# A nanobody interface on a Myxococcota thioredoxin family protein

The target is a thioredoxin family protein from Myxococcota, and the sequence used may be a single domain of it.

Target sequence: MADVELLYFPDCPNVPAAREQLARAFAAVGLAPHWTEVDMSAESVPEHARGYGSPTILIDRCEVTGVAPLGGSSCRVYAGSDLRGAPPLDVIVARLRIASDSGSAEGT

The site combines a helical face, carrying R19, E20, A23, R24 and A27, with the loop that follows, including G30, L31, A32, P33 and W35. It offers charged side chains at one end, and mostly nonpolar surface and exposed backbone at the other.

The binder is a nanobody (VHH), numbered sequentially along its chain rather than by an antibody scheme.

Starting design: QVQLVESGGGLVQAGGSLRLSCAASGSISDYILAGWYRQAPGKQRELVAAIYSSGRIDYADSVKGRFTLSRDNAKNTVYLQMNSLKPEDTAVYYCNVFDGTTYWGQGTQVTVSS

Modelled complex:
Amino acid sequence: MADVELLYFPDCPNVPAAREQLARAFAAVGLAPHWTEVDMSAESVPEHARGYGSPTILIDRCEVTGVAPLGGSSCRVYAGSDLRGAPPLDVIVARLRIASDSGSAEGT
Amino acid sequence: QVQLVESGGGLVQAGGSLRLSCAASGSISDYILAGWYRQAPGKQRELVAAIYSSGRIDYADSVKGRFTLSRDNAKNTVYLQMNSLKPEDTAVYYCNVFDGTTYWGQGTQVTVSS
Repeated sequence: MADVELLYFPDCPNVPAAREQLARAFAAVGLAPHWTEVDMSAESVPEHARGYGSPTILIDRCEVTGVAPLGGSSCRVYAGSDLRGAPPLDVIVARLRIASDSGSAEGT
Repeated sequence: QVQLVESGGGLVQAGGSLRLSCAASGSISDYILAGWYRQAPGKQRELVAAIYSSGRIDYADSVKGRFTLSRDNAKNTVYLQMNSLKPEDTAVYYCNVFDGTTYWGQGTQVTVSS
């Protein structure tokens, strides 16, 4: 199963858009929605989740648009996305399909 | 805790219509997604139609123009109007609701005979 994380700051206004976009991506691949939300303002943020803006989607600990963590605590806007506060749907879907195939036997 | 009750499935001839209903029997504060998936024998489950909290509706390409998803917020009910049914629409149809927790209905069989 894919390890999907939504990284966020609680005061970021774009978090609802990211949740919708992620739910849409799960629906597109035929999977029930399932992810972990990581509050990046908390004391116990995992090292791999540090340095991203909000919101950020990681799949198998890789940021879905290919952006490295650069530090800071800014709110992100995604170019080319129909929900500007979230990564483009097709990008998330592609990454989710790849992760799902890696976790299951190759089909025909 | 939420229970989803599906109804409206059955046997219909190609070209016919059915209307599926899914009523939630509990309190759900906000839906992120509500809609329908289907699974034909030997195939993977696939999205049929979903409505999001924003009001956006997505349809699978195979049903677009033939199926219409609608929602009655007062009754916590979603409806799937299925027109121009084809044998390839034969499947078990599952209601799905996600509010941070995933809820599934028990499934209702739709069978379209040629």

At the start, the binder's CDR2 residues Y52, S54 and R56 face the helix, where I32 of CDR1 and framework L47 also make contact. Its CDR3 residues F98 and T102 meet the loop, alongside framework W104.

Every structure and effect described here is predicted, and none comes from measurement. Each round mutates the baseline, meaning the best design so far, and is compared with it.

## CDR2 and the hydrophobic residues near it

Round 1 combines D to Y at position 58 with F to M at position 98, and the pair is predicted to impair binding. In the baseline, the binder's D58 grazes target R24, while its F98 rests against target P33 and W35. The mutant has no reliably modelled pose. Losing a negative charge near an arginine could matter, as could exchanging a flat ring for a flexible chain, but the two cannot be separated. Neither mutation is kept.

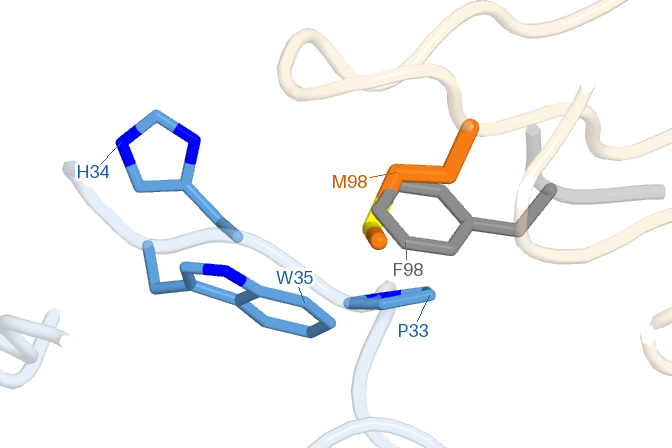
F to M at position 98 beside target P33, H34 and W35, with the old side chain in gray, the new one in orange and target residues in blue. Throughout, dashed lines are the polar contacts of just the one model drawn; the description keeps to bonds found in a majority of the models.

Round 2 changes Y to F at position 52, and predicted affinity is higher. Either ring lies against target E20, A23 and R24, and the binder's S54 now gains a backbone hydrogen bond to E20. The ring seems to be the useful part, and removing its hydroxyl may let CDR2 settle more closely on the helix. F52 enters the baseline.

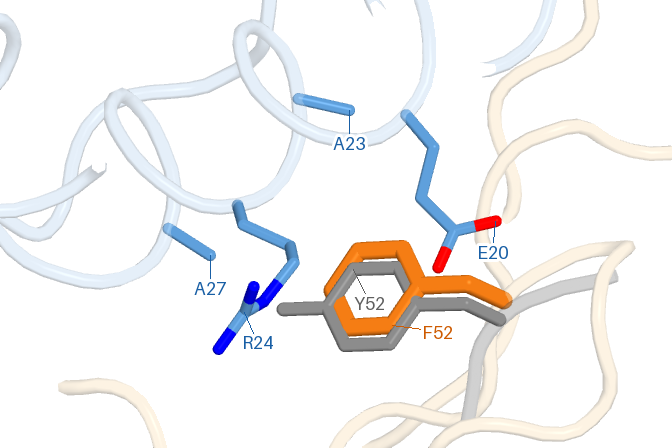
Y to F at position 52, with target E20, A23, R24 and A27.

Round 3 tries S to A at position 53, which leaves predicted binding about the same. Both side chains only brush target E20, so the serine hydroxyl appears to contribute little. The baseline keeps S53.

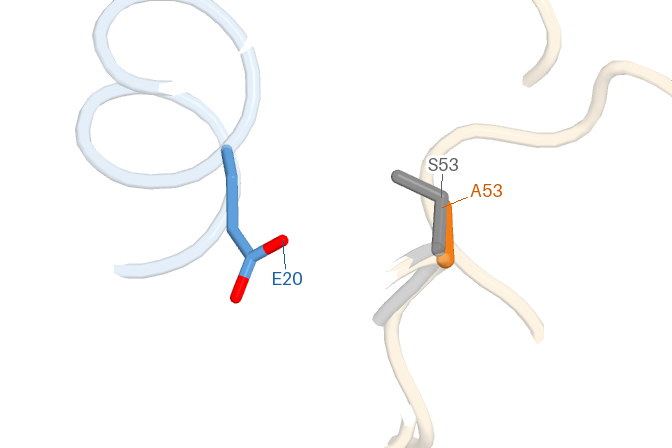
S to A at position 53, next to target E20.

In round 4, R to P at position 56 is computed to be unfavorable. The binder's R56 forms salt bridges with target E20 and D82 and lies along R24, despite their like charges. Proline retains only a faint contact with R24. The pose also shifts: binder I32, L47 and F52 pick up contacts, but Y37 leaves target G30 and D58 loses a salt bridge to R24. The lost charge pairs and proline's backbone constraint are both plausible causes, and R56 stays.

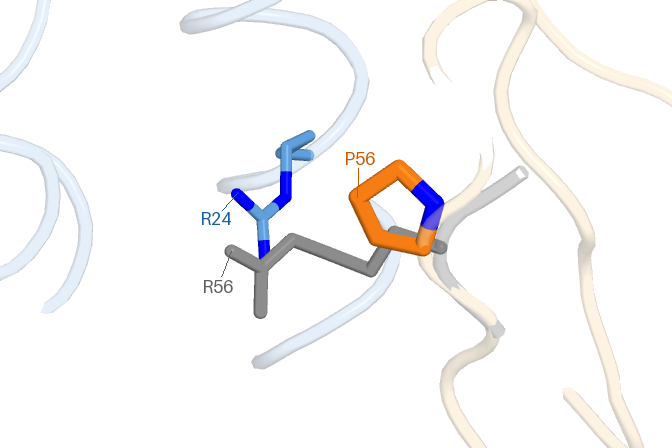
R to P at position 56 near target R24, with the old binder laid onto the new pose.

Round 5 puts L to D at position 33, in CDR1, and the result is expected to be a much weaker binder. The leucine lightly touches target A23, A27 and P33, whereas the aspartate variant cannot be placed with confidence. Those nonpolar neighbors would offer a carboxylate nothing in exchange for the water it sheds. The mutation is dropped.

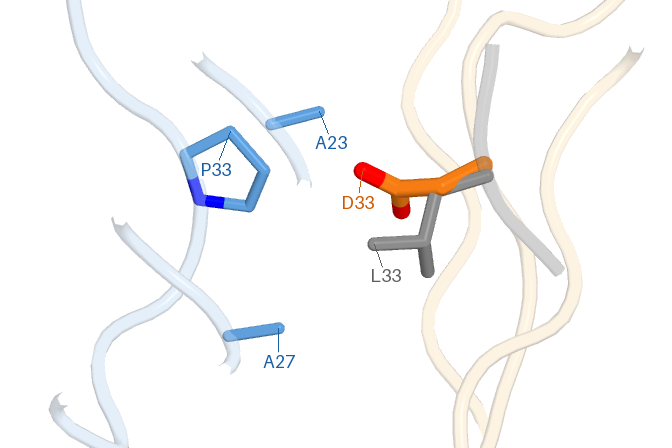
L to D at position 33, with target A23, A27 and P33.

With S to R at position 54 in round 6, predicted affinity is lower. The binder's serine hydrogen-bonds to target E20 through both backbone and side chain. Arginine replaces these bonds with packing and a salt bridge to the same glutamate. Opposite charges look attractive, but a flexible, exposed ion pair may be worth less than short, well-placed hydrogen bonds. S54 remains.

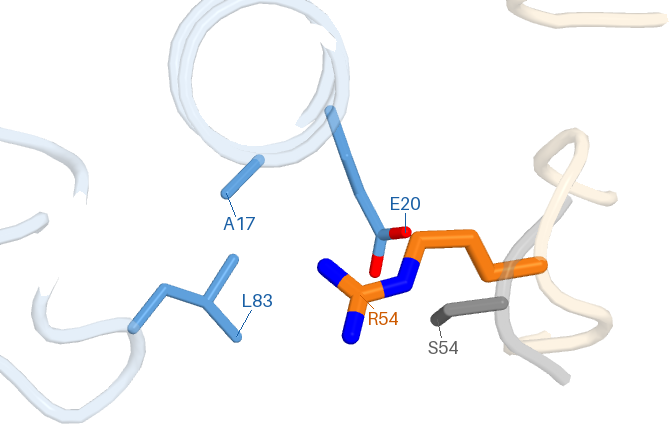
S to R at position 54, with target A17, E20 and L83.

Round 7 repeats S to R at position 54 and adds F to L at position 98, a combination predicted to impair binding severely. No dependable pose emerges. Since R54 alone is less damaging, the leucine probably adds to the loss, perhaps because it cannot cover target P33 and W35 as an aromatic ring does. The baseline is unchanged.

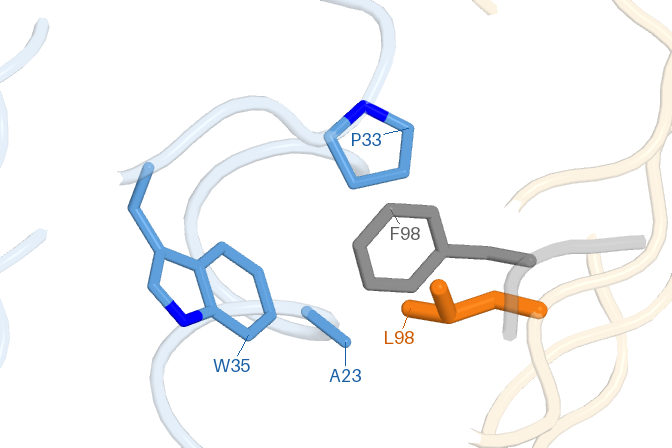
F to L at position 98, with target A23, P33 and W35.

Round 8 changes F to W at position 52, which is computed to be strongly unfavorable. Phenylalanine fits against target E20, A23 and R24, but tryptophan leaves the complex without a trustworthy pose. The space over the small A23 may admit a single ring and little more, so F52 is retained.

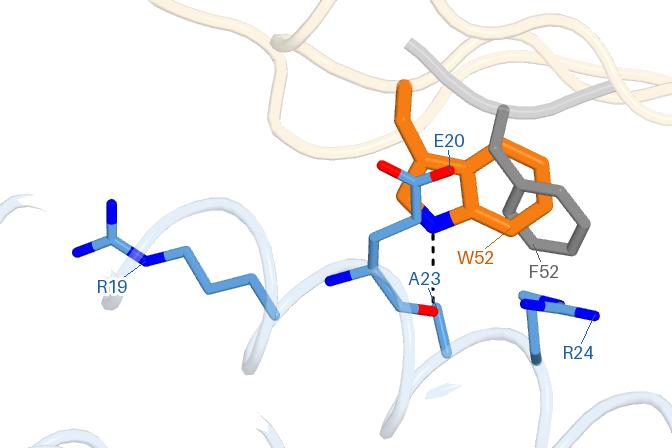
F to W at position 52, with target R19, E20, A23 and R24.

## CDR3 and the target loop

Round 9 makes the mutation T to N at position 102, and it is predicted to improve binding. Threonine touches target A32 and hydrogen-bonds to the backbone of P33. Asparagine keeps the bond but gives up the A32 contact, and binder Y37 loses its contact with target G30. The amide may suit the backbone's geometry better, though the contacts themselves do not account for the gain. N102 is carried forward.

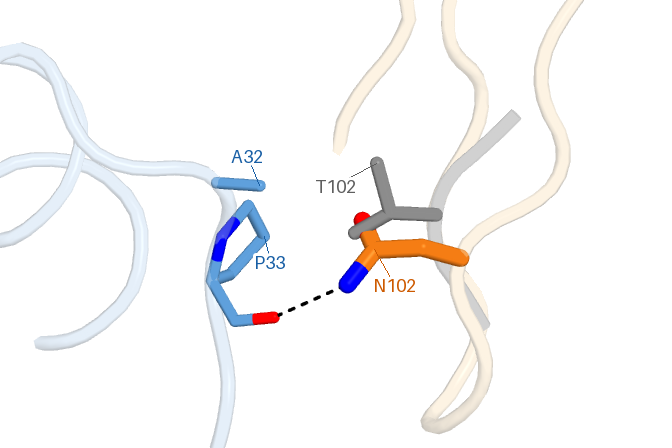
T to N at position 102, with target A32 and P33.

In round 10, N to S at position 96 gives what is expected to be a stronger binder. Neither residue makes a persistent contact with the target. Elsewhere, binder L47 gains a backbone-to-backbone hydrogen bond with target G30, while Y37 loses its bond to the backbone of L31. The effect is presumably indirect, with the smaller side chain letting the framework sit differently against the loop. S96 joins the baseline.

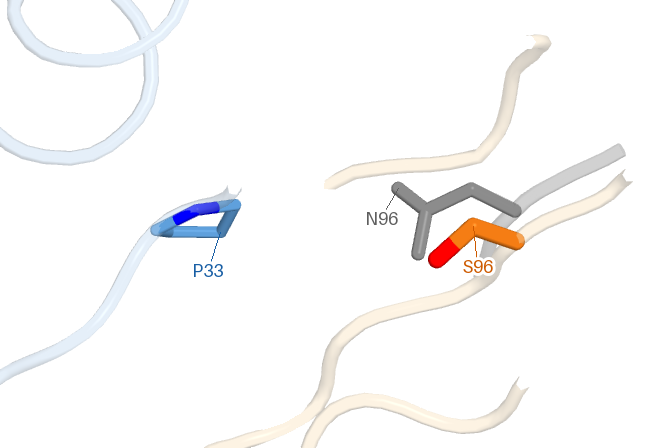
N to S at position 96, with target P33.

## CDR1 and CDR2 along the helix

Round 11 pairs A to L at position 34 with S to A at position 53, and predicted affinity is essentially unchanged. Binder position 34 has no lasting target contact with either residue. In this baseline S53 hydrogen-bonds to target E20, which alanine merely skims, so that bond looks dispensable unless the leucine offsets its loss. Neither mutation is adopted.

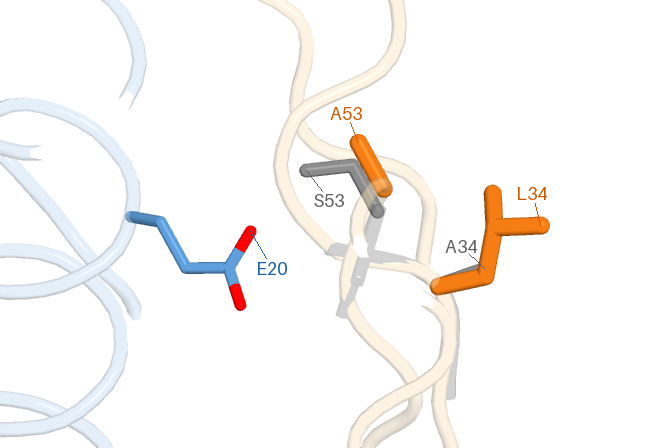
S to A at position 53 and A to L at position 34, with target E20.

Round 12 brings together F to W at position 52 and S to Y at position 53, and predicted affinity is far lower. The baseline's ring packing on the helix and its S53 bond to target E20 give way to an uncertain pose. W52 does comparable damage alone in round 8, so this says little about Y53. Both are discarded.

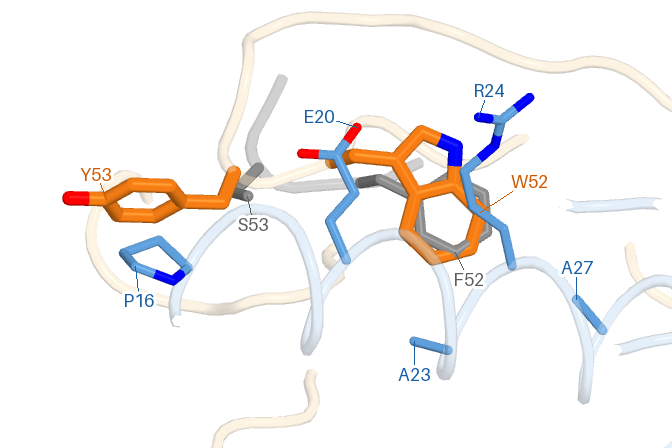
F to W at position 52 and S to Y at position 53, with target P16, E20, A23, R24 and A27.

Round 13 combines D to G at position 30 with S to A at position 53, and this is computed to be favorable. Binder position 30 stays clear of steady contact, and A53 again gives up the hydrogen bond to target E20, so the contacts do not explain the result. The earlier neutral outcomes with A53 hint at the glycine, which removes a charge and may loosen CDR1, but G30 is never tested alone. Both mutations enter the baseline.

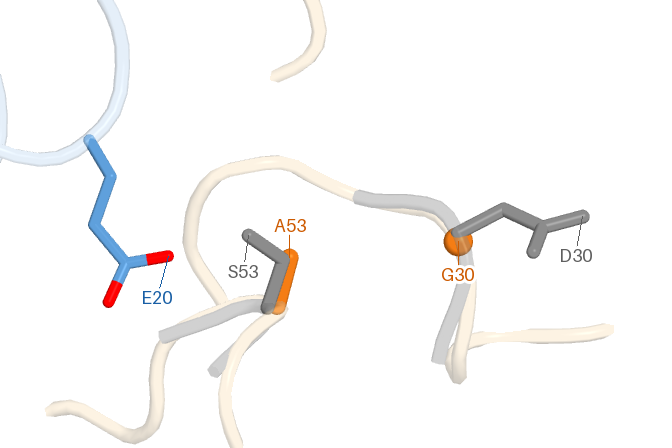
S to A at position 53 and D to G at position 30, with target E20.

Round 14 introduces S to Y at position 54 and R to Y at position 56, yielding a design expected to be a far weaker binder. Y54 keeps the backbone hydrogen bond to target E20 but swaps the side-chain bond for packing. Y56 lies against target R24 without arginine's like-charge pairing, and binder F52 now reaches A27. These apparent gains do not compensate, perhaps because the serine bond is lost or the rings crowd this polar edge. S54 and R56 stay.

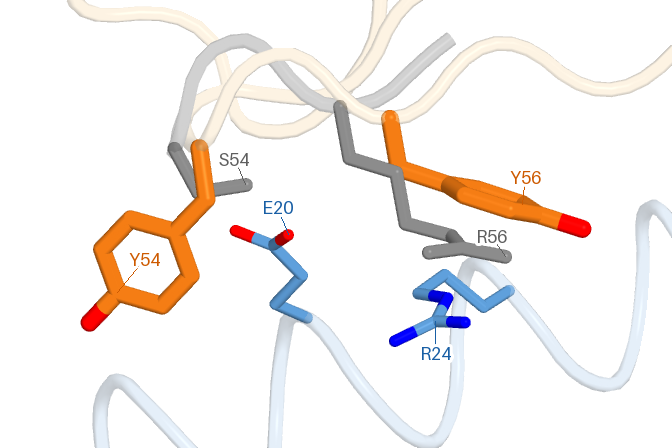
S to Y at position 54 and R to Y at position 56, with target E20 and R24.

Round 15 retests F to W at position 52 on the current baseline, and it is predicted to impair binding heavily. Once more, the fit against target E20, A23 and R24 is replaced by no credible pose. The intervening mutations apparently make no room for an indole, and F52 stays.

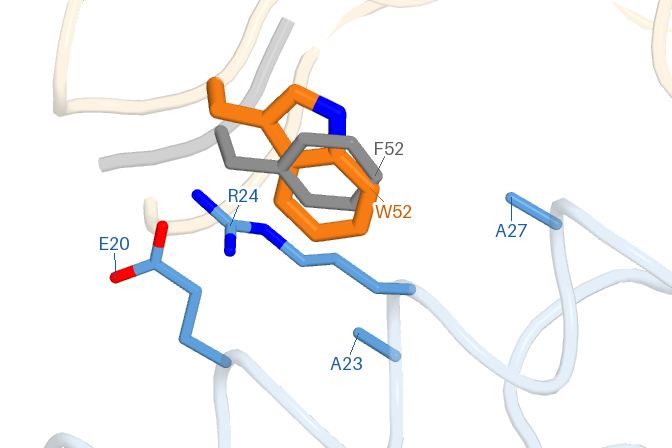
F to W at position 52, with target E20, A23, R24 and A27.

For I to L at position 32 in round 16, predicted affinity is lower. The binder's isoleucine contacts target R19, whereas leucine extends to E20, A23 and W35 as well. Wider contact is therefore no guarantee of a better fit, and the beta-branched shape of isoleucine may support CDR1 better. I32 is kept.

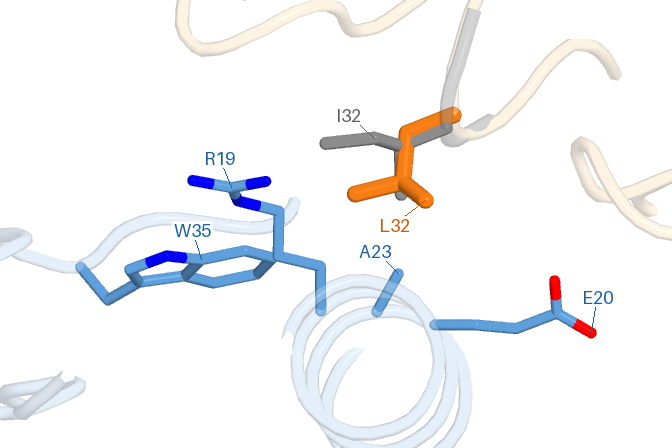
I to L at position 32, with target R19, E20, A23 and W35.

Round 17 changes L to I at position 33, which is computed to be highly unfavorable. Both isomers sit against target P33, and binder I32 gains a contact with W35, so the contacts give no clear reason for so large a loss. Together with the aspartate result, this suggests that the position needs leucine's shape as well as its hydrophobicity. L33 remains.

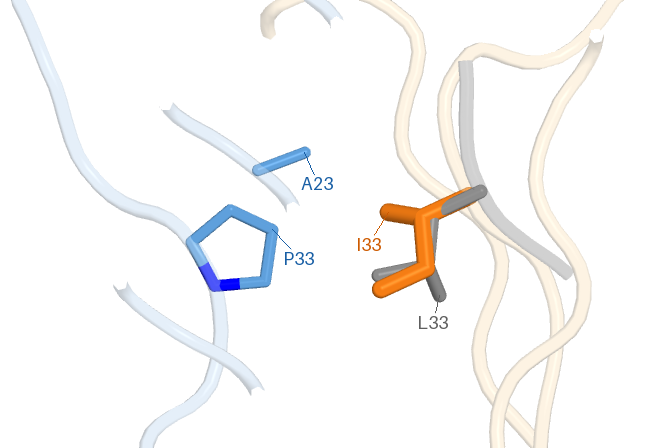
L to I at position 33, with target A23 and P33.

## Helix and loop contacts together

Round 18 joins R to Y at position 56 with N to F at position 102, and predicted affinity drops steeply. In the baseline, binder R56 lies along target R24 and N102 bonds to the backbone of P33. The mutant's pose is unresolved. Phenylalanine cannot make that side-chain hydrogen bond, but Y56 also appears in the poor design of round 14, so either could be responsible. Neither is kept.

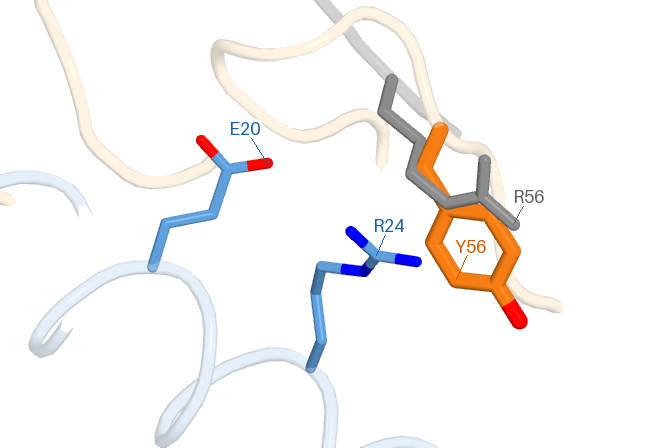
R to Y at position 56, with target E20 and R24.

Round 19 applies F to Y at position 52 and N to I at position 102, and the design is expected to be a much weaker binder. Y52 touches the same helix residues as F52, but it reverses the favorable mutation of round 2. I102 trades the hydrogen bond to the backbone of target P33 for nonpolar contact with A32 and P33. Both probably contribute, in unknown shares, and the baseline stands.

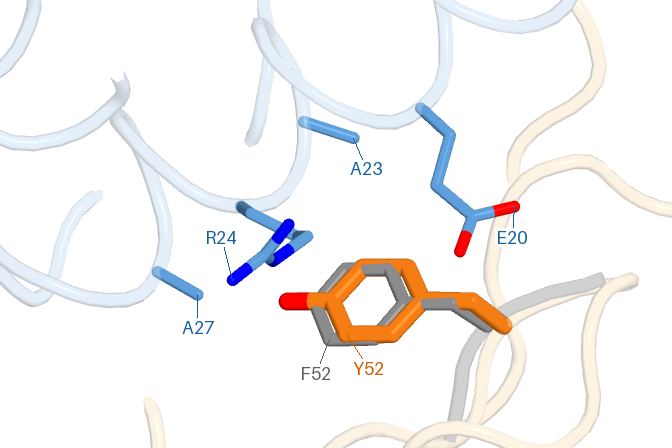
F to Y at position 52, with target E20, A23, R24 and A27.

## The interface as a whole

The best design is the baseline from round 13, which differs from the start by G30, F52, A53, S96 and N102. Its predicted affinity is far higher than that of the starting design, and its interface is modelled with confidence.

Final design: QVQLVESGGGLVQAGGSLRLSCAASGSISGYILAGWYRQAPGKQRELVAAIFASGRIDYADSVKGRFTLSRDNAKNTVYLQMNSLKPEDTAVYYCSVFDGTNYWGQGTQVTVSS

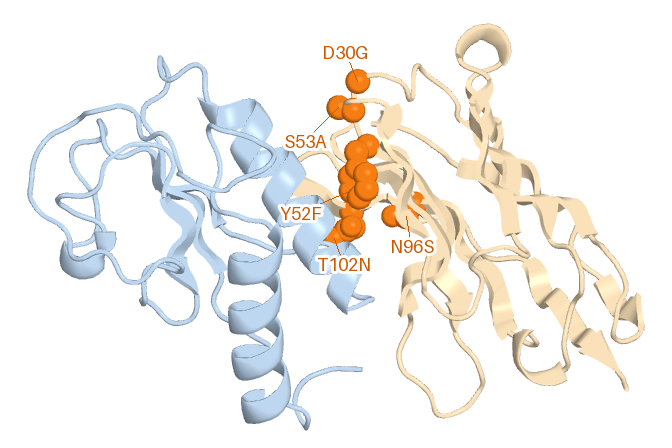
The whole final complex, with the target in pale blue, the binder in pale orange and side chains that differ from the start as orange spheres.

On the target helix, the predictions favor phenylalanine at binder position 52, lying across E20, A23 and R24, and serine at 54 to hydrogen-bond with E20. They also favor keeping R56 alongside target R24, which forms a salt bridge with binder D58, although D58 is never mutated alone. In CDR1, they prefer I32 against target R19 and L33 against target P33.

On the target loop, they favor an aromatic residue at binder position 98 over P33 and W35, though the evidence comes from paired mutations, and asparagine at 102 to bond with the backbone of P33. The untested framework residues Y37, L47 and W104 complete the contact around target A27, G30 and A32. Away from steady contact, serine is preferred at binder position 96, and G30 with A53 is favored as a pair.

The predictions argue against tryptophan or tyrosine at binder position 52, aspartate at 33, bulky residues at 54, proline at 56 and exchanging leucine and isoleucine at 32 or 33. With less certainty, they discourage tyrosine at 56 and hydrophobic residues at 102. Overall, they favor closely fitting side chains and well-placed hydrogen bonds over added bulk.